Our target was a DUF2249 domain-containing protein from Halobacteria, with this sequence: MHTRLATRQTSMYSIEGVFDRTDAPADRPRDHLDVRSMGPPNPLAKTLERLPELDDDVVLVQRNDRVPQFLLPKLDERGYAYESVEREDDVVTLIWRDA

We started from this nanobody, numbered sequentially along the chain: EVQLVESGGGLVQPGGSLRLSCAASGFRFSARSMSWVRQAPGKGLEWIGRIYSRGSTDYNPSLKSLVTISRDNSKNTLYLQMNSLRAEDTATYYCATGVIHVGGLMYFLYWGQGTTVTVSS

Modelled complex:
């Protein structure tokens, strides 16, 4: 269930700013995956294929043109942590494991 | 599956204190930020605050002096301590997680069913 809440948040445009708004560990190596130009079913499939290839200490920085709503429950099933942040031109989803 | 279950609500007199609990399961609680949200009768949702996986907290400035959020990762439990309660604190209180940040707003994928607090003399 999605429910919008009003909060006092400043606008964050950089990837560092996205990390600062989330629980994602900012001091770990990062891998970037931009799925904005992919057609179905590739955004979901490519993200789920990439994650097990990464070392356990790597944060995946996924960029999408929308909130990846079908991905997030699958991340829960697979034991990943995540947070999504909408920016002006994309949605960044940070995905990681506890190390 | 992700489950969040609040408890600890009830009737309390003005000036009283109450501690709410949220039992969590179906996800890695220790790696996830958790939030409390409330809804007074006939009103919209009001974010109370957030505790990060590392233990730091952010509060709604209007509620900061009245509430304390804590967590016990060994018990997968989130807490909300409320003090100096007033009639206006009468609400249903929810724990929530799975945060998505949109334009300075927060959305949550997972919510508990809520626990009701009534502040009345």
């Amino acid at each position: 269930m999605h429910t919008r809440l009003a909060t006092r948040q400043t606008s964050m445009y950089s990837i560092e700013g996205v990390f600062d708004r989330t629980d994602a560990p900012a001091d770990r190596p990062r891998d970037h995956l931009d799925v904005r130009s992919m057609g179905p079913p590739n955004p979901l499939a490519k993200t789920l294929e990439r994650l097990p290839e990464l070392d356990d200490d790597v944060v995946l920085v996924q960029r999408n043109d929308r909130v990846p709503q079908f991905l997030l429950p699958k991340l829960d099933e697979r034991g990943y942590a995540y947070e999504s942040v909408e920016r002006e031109d994309d949605v960044v989803t940070l995905i990681w494991r506890d190390a | 599956e992700v489950q969040l279950v609040e408890s600890g609500g009830g009737l309390v007199q003005p000036g009283g204190s109450l501690r709410l609990s949220c039992a969590a399961s179906g996800f890695r609680f220790s790696a996830r930020s958790m939030s409390w949200v409330r809804q007074a009768p006939g009103k919209g949702l009001e974010w109370i605050g957030r505790i990060y996986s590392r233990g730091s907290t952010d509060y709604n400035p209007s509620l900061k002096s009245l509430v304390t959020i804590s967590r016990d990762n060994s018990k997968n439990t989130l807490y909300l301590q409320m003090n100096s309660l007033r009639a206006e604190d009468t609400a249903t209180y929810y724990c929530a997680t799975g945060v998505i940040h949109v334009g300075g707003l927060m959305y949550f994928l997972y919510w508990g069913q809520g626990t009701t607090v009534t502040v009345s003399s």

Every structure and binding change here was predicted by a computational model, and none was observed in an experiment.

The first design changed V to L at position 102, in the nanobody's CDR3, and predicted affinity decreased. Leucine is a little longer than valine and branches farther from the backbone. Neither version could be placed reliably on the target, so contacts offered no explanation. The starting sequence remained the incumbent, the best so far and the one to which each new mutation was made.

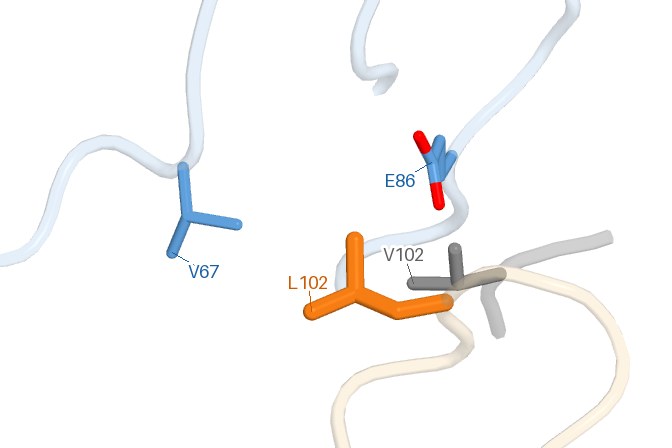
V to L at position 102 near target V67 and E86, with the old side chain in gray, the new one in orange and target residues in blue. The close-ups each come from a single predicted structure, whose polar contacts are dashed; the text counts only contacts that most of the models share.

Next door, the design with H to R at position 101 was predicted to bind more weakly. A compact ring had become a long, positively charged chain, but with no dependable binding geometry for either, the cause stayed open.

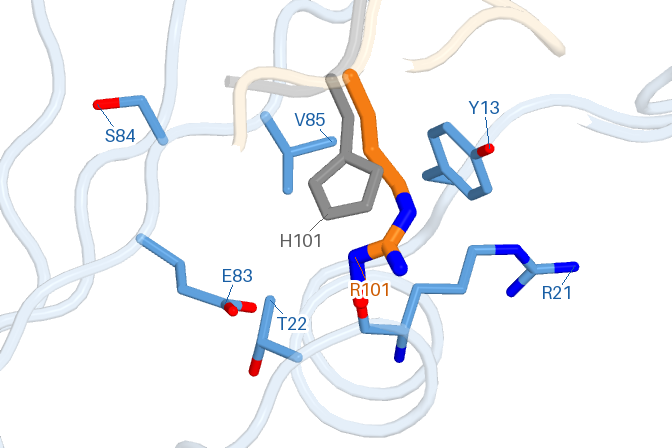
H to R at position 101, with target residues including R21, E83, S84 and V85.

At the same site, H to Y at position 101 was expected to reduce affinity too. Tyrosine kept an aromatic ring, though a larger one without histidine's nitrogens. The complex was again too uncertain to interpret, and H101 stayed.

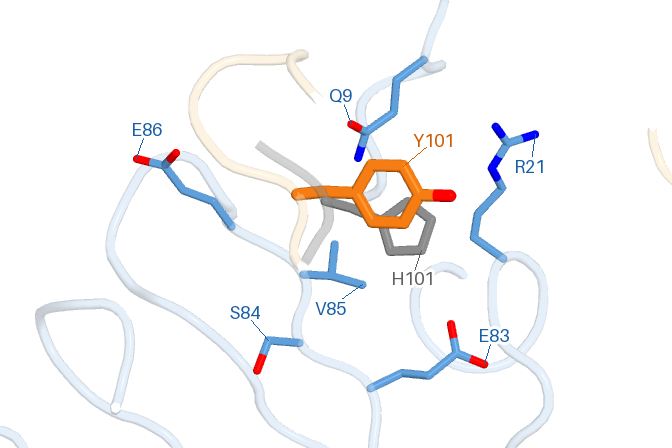
H to Y at position 101, with target Q9, R21 and E83 through E86.

Then came I to F at position 100, also in CDR3, which was predicted to be damaging. It exchanged a branched hydrophobic side chain for a flat, bulkier one, and the nanobody's placement remained unresolved.

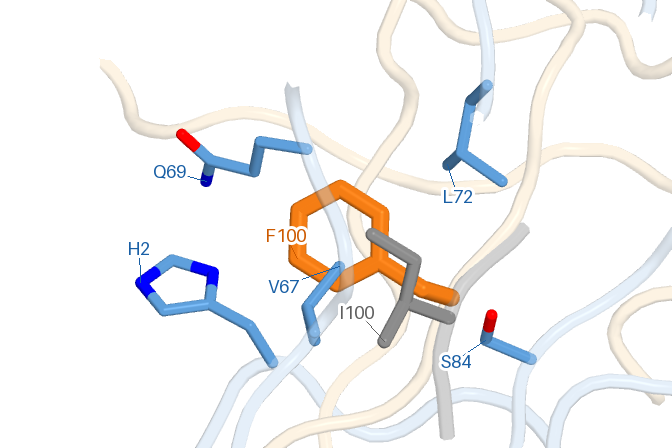
I to F at position 100, with target residues including V67, L72 and S84.

Farther along that loop, Y to D at position 107 lowered predicted affinity. A large aromatic surface gave way to a small acid, although there were no trustworthy contacts to say which mattered.

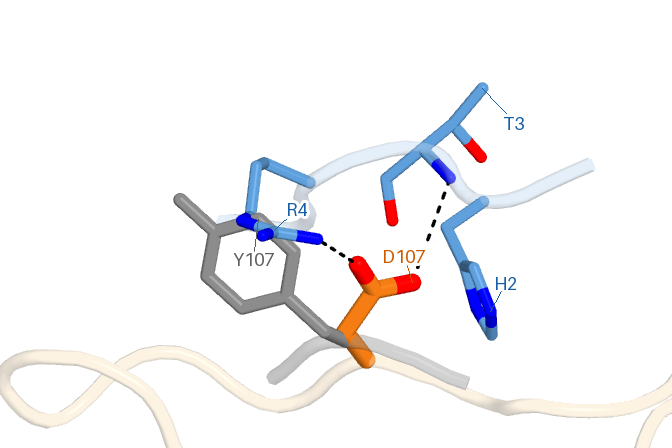
Y to D at position 107, with target H2, T3 and R4.

In CDR2, R to S at position 50 gave a design predicted to bind more weakly. The mutation removed a positive charge and most of the side chain's reach. Neither form docked convincingly, and the starting sequence was still the incumbent.

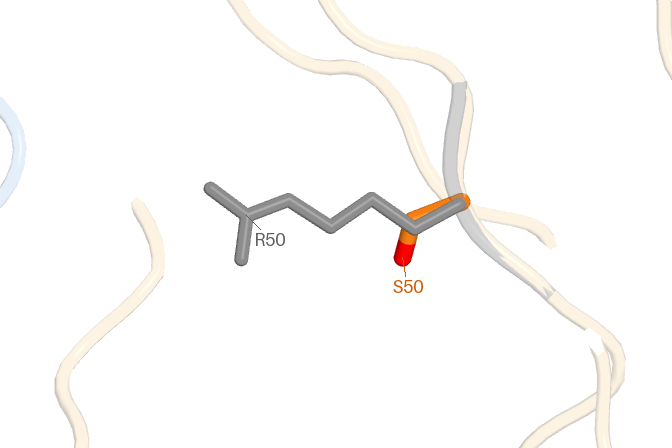
R to S at position 50, with the old binder laid onto the new pose and no target residue near enough to draw.

With R to T at position 28, in CDR1, predicted affinity increased greatly. The nanobody now took up a well-defined position, in which its T28 made a hydrogen bond to the backbone of G79, in a target loop. A short side chain with a hydroxyl suits a close approach to exposed backbone. Arginine may have been too long for that spot, though this was an inference, since its own contacts were unknown. This design became the incumbent.

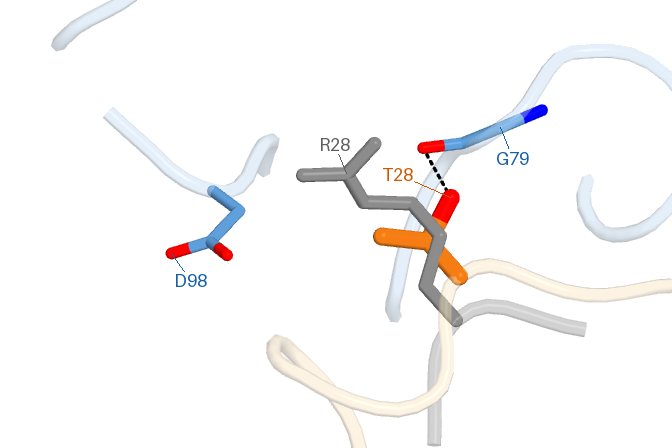
R to T at position 28, with target G79 and D98.

On that background, V to I at position 102 was predicted to be advantageous. Valine had rested against E86, on a target strand, and isoleucine did the same. Its extra carbon may have covered the nonpolar stem of the glutamate more fully. Leucine has that extra carbon too and had fared worse, so branching could matter, but it was tried alongside R28 and the comparison was imperfect. I102 was carried forward with T28.

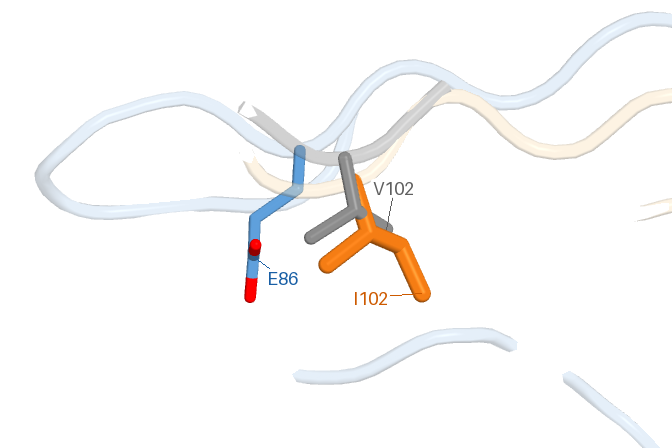
V to I at position 102, beside target E86.

Back in CDR1, A to Y at position 31 was expected to reduce affinity sharply. Alanine had only grazed target D23, A81, W96 and D98. Tyrosine lay against target A81, R97 and D98 and hydrogen-bonded to the D98 backbone, but the nanobody shifted. Although its R32 gained packing against target A81, the hydrogen bonds from its T28 to target G79 and from its S30 to target D98 were lost. The ring probably made room for itself at its neighbors' expense, and alanine was retained.

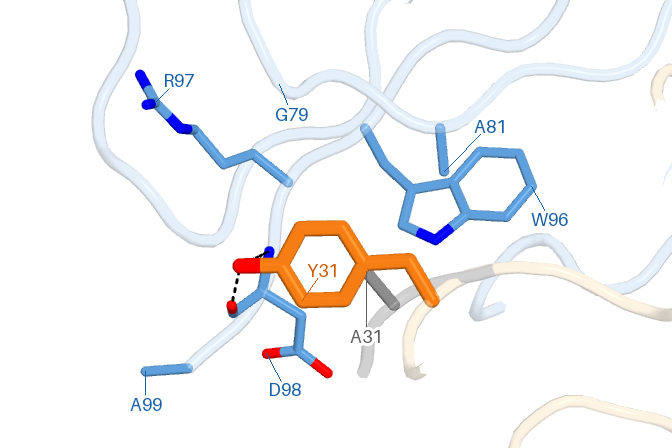
A to Y at position 31, with target residues including A81, W96, R97 and D98.

R to S at position 50 then returned, this time with T28 and I102 present, and the design was predicted to bind far more weakly. In the incumbent, R50 formed a salt bridge with target E83 and a hydrogen bond to the backbone of target R21. Serine has neither the charge nor the length to do both jobs, which plausibly explained why the variant had no reliable binding mode. R50 stayed.

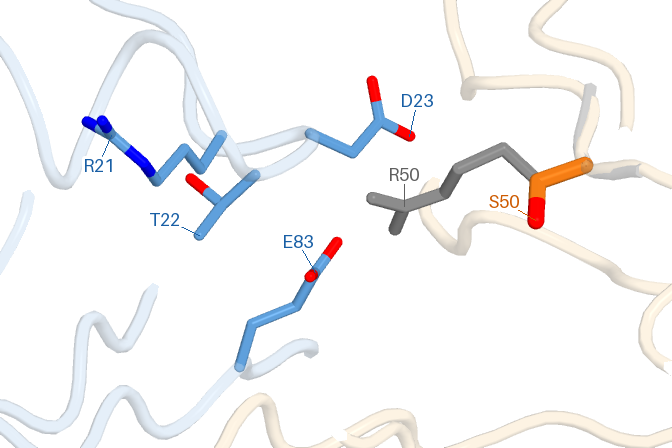
R to S at position 50, with the variant laid onto the earlier design's pose beside target R21, T22, D23 and E83.

Also in CDR2, S to V at position 53 was predicted to be severely damaging. Serine had hydrogen-bonded to D23, in a target loop, through both its backbone and its side chain. Valine removed the hydroxyl and brought nonpolar bulk to a site beside a carboxylate, a likely mismatch. The complex could no longer be modelled with confidence, and the mutation was dropped.

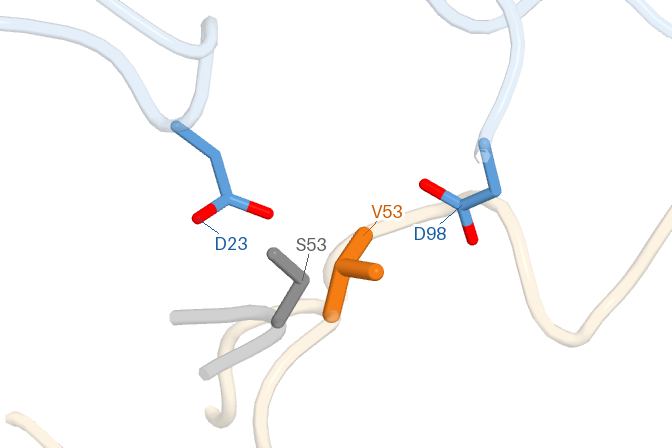
S to V at position 53, with target D23 and D98.

At the end of CDR3, Y to R at position 110 produced a design predicted to bind more tightly. Tyrosine had packed against D76, on a target helix, and made a hydrogen bond to it. Arginine formed a salt bridge with the same residue, suggesting that this acid was better served by an opposite charge than by a neutral ring. The new incumbent carried T28, I102 and R110.

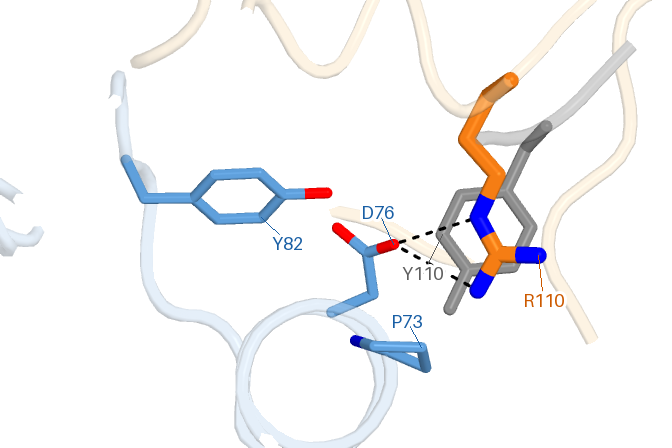
Y to R at position 110, with target P73, D76 and Y82.

The next design changed L to D at position 105, in the middle of CDR3, and predicted affinity was essentially unchanged. Leucine had made no lasting contact, whereas aspartate sat against target R4 and formed a salt bridge with it. The nanobody's L109 also picked up contact with target P73. These additions brought no evident gain, perhaps because an exposed ion pair barely repays the water it displaces. The incumbent kept L105.

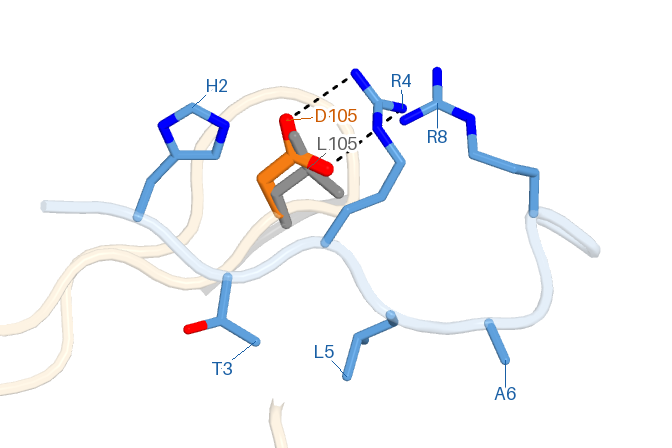
L to D at position 105, with target H2 through A6 and R8.

For S to T at position 53, predicted affinity decreased steeply. Serine's hydrogen bonds to target D23 gave way to an uncertain docking, even though threonine retained a hydroxyl. It differs by only a methyl group, so the site appeared to be limited by space as well as chemistry, a reading that also fitted valine.

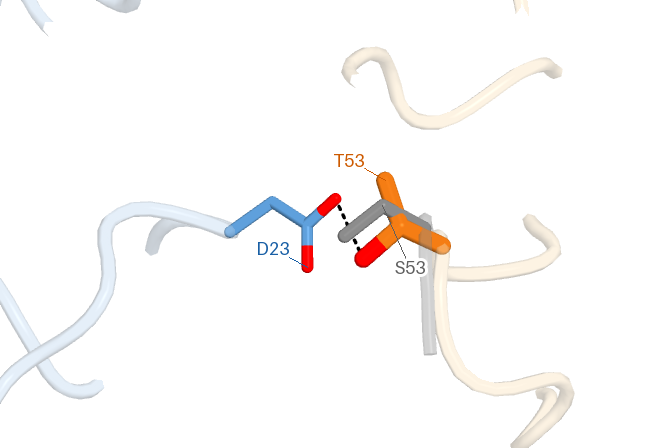
S to T at position 53, beside target D23.

S to E at position 53 was likewise expected to reduce affinity greatly. Glutamate is longer than serine and would have brought a negative charge toward target D23, where the hydroxyl had been bonding. Crowding and repulsion were both plausible, but there was no credible complex in which to separate them. The incumbent kept its serine.

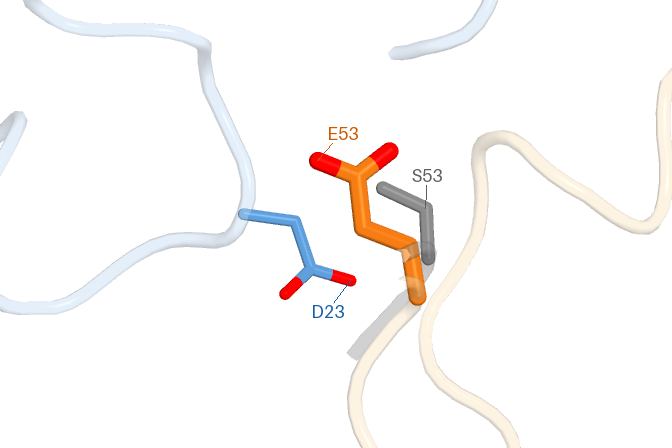
S to E at position 53, beside target D23.

In CDR1, the design with T to Y at position 28 was predicted to bind much more weakly. Tyrosine leaned on target G79 without making threonine's hydrogen bond to its backbone. The nanobody also lost the hydrogen bonds from its A31 backbone to target W96 and from its R32 to the backbone of target Y80. New packing, of R32 on target A81 and L109 on target P73, did not compensate. As with arginine, a large side chain here seemed to keep CDR1 from seating closely, and T28 stayed.

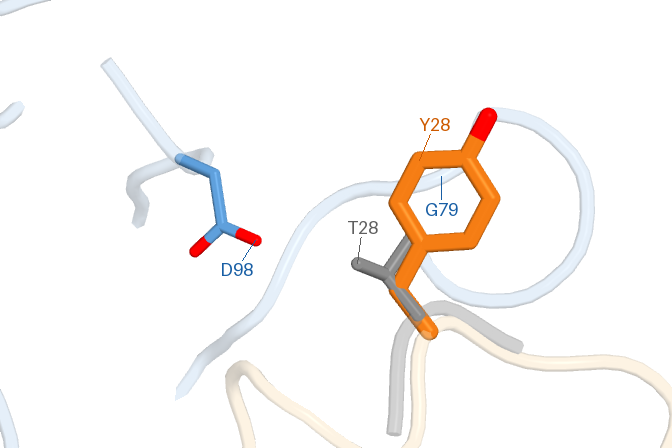
T to Y at position 28, with target G79 and D98.

At the base of CDR3, G to L at position 98 was predicted to be highly damaging. Glycine had only brushed target Y82, yet with leucine the nanobody had no clear placement. That faint contact hardly explained the loss. There may have been no room for a side chain, or the loop may have needed glycine's backbone freedom. The mutation was not kept.

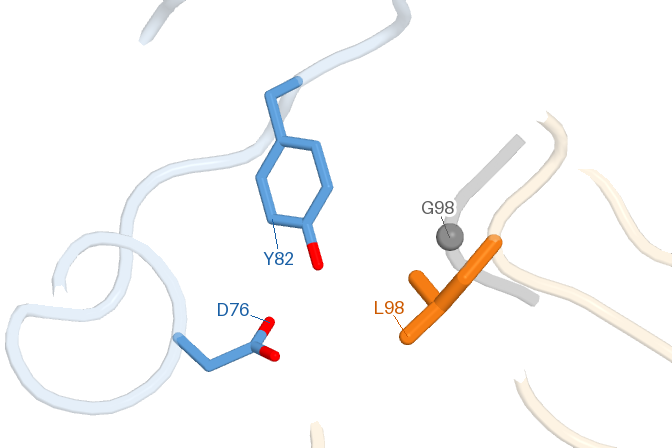
G to L at position 98, with target D76 and Y82.

The best design overall therefore combined R to T at position 28, V to I at position 102 and Y to R at position 110. It had a confidently modelled interface and was predicted to bind far more tightly than the start. Its sequence was: EVQLVESGGGLVQPGGSLRLSCAASGFTFSARSMSWVRQAPGKGLEWIGRIYSRGSTDYNPSLKSLVTISRDNSKNTLYLQMNSLRAEDTATYYCATGVIHIGGLMYFLRWGQGTTVTVSS

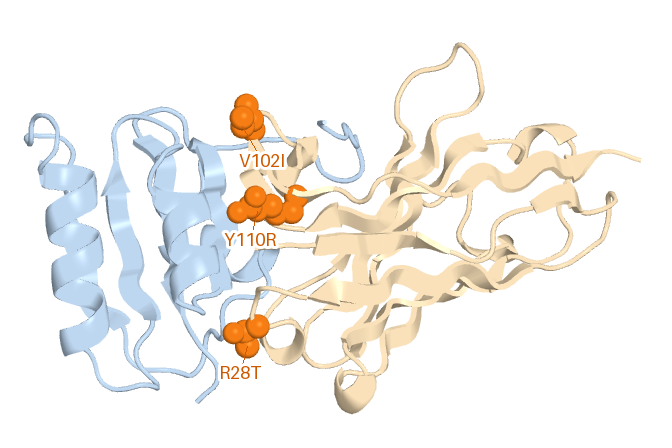
The whole final complex, with the target in pale blue, the nanobody in pale orange and the side chains that differ from the start as orange spheres.

So what did this target want from a binder? The predictions favored a CDR3 running along a target strand, with the backbone of binder V99 bonded to that of target S84, and the backbone of binder H101 to those of S84 and E86. H101 also hydrogen-bonded to target E83. Aliphatic side chains packed around this pairing: I100 against target V67 and L72, I102 against E86, and L109 against L72 and Y82.

The predictions also favored arginines facing the target's acids, with binder R50 at E83 and both R32 and R110 at D76. Where the nanobody came close, they favored small residues: threonine at 28 to bond with the backbone of target G79, serine at 53 to bond with target D23, alanine at 31 and glycine at 98. The changes to avoid were added bulk at those positions, even a single methyl at 53, and loss of the arginine at 50. Extra contacts alone did not ensure higher predicted affinity, particularly when existing hydrogen bonds were given up for them.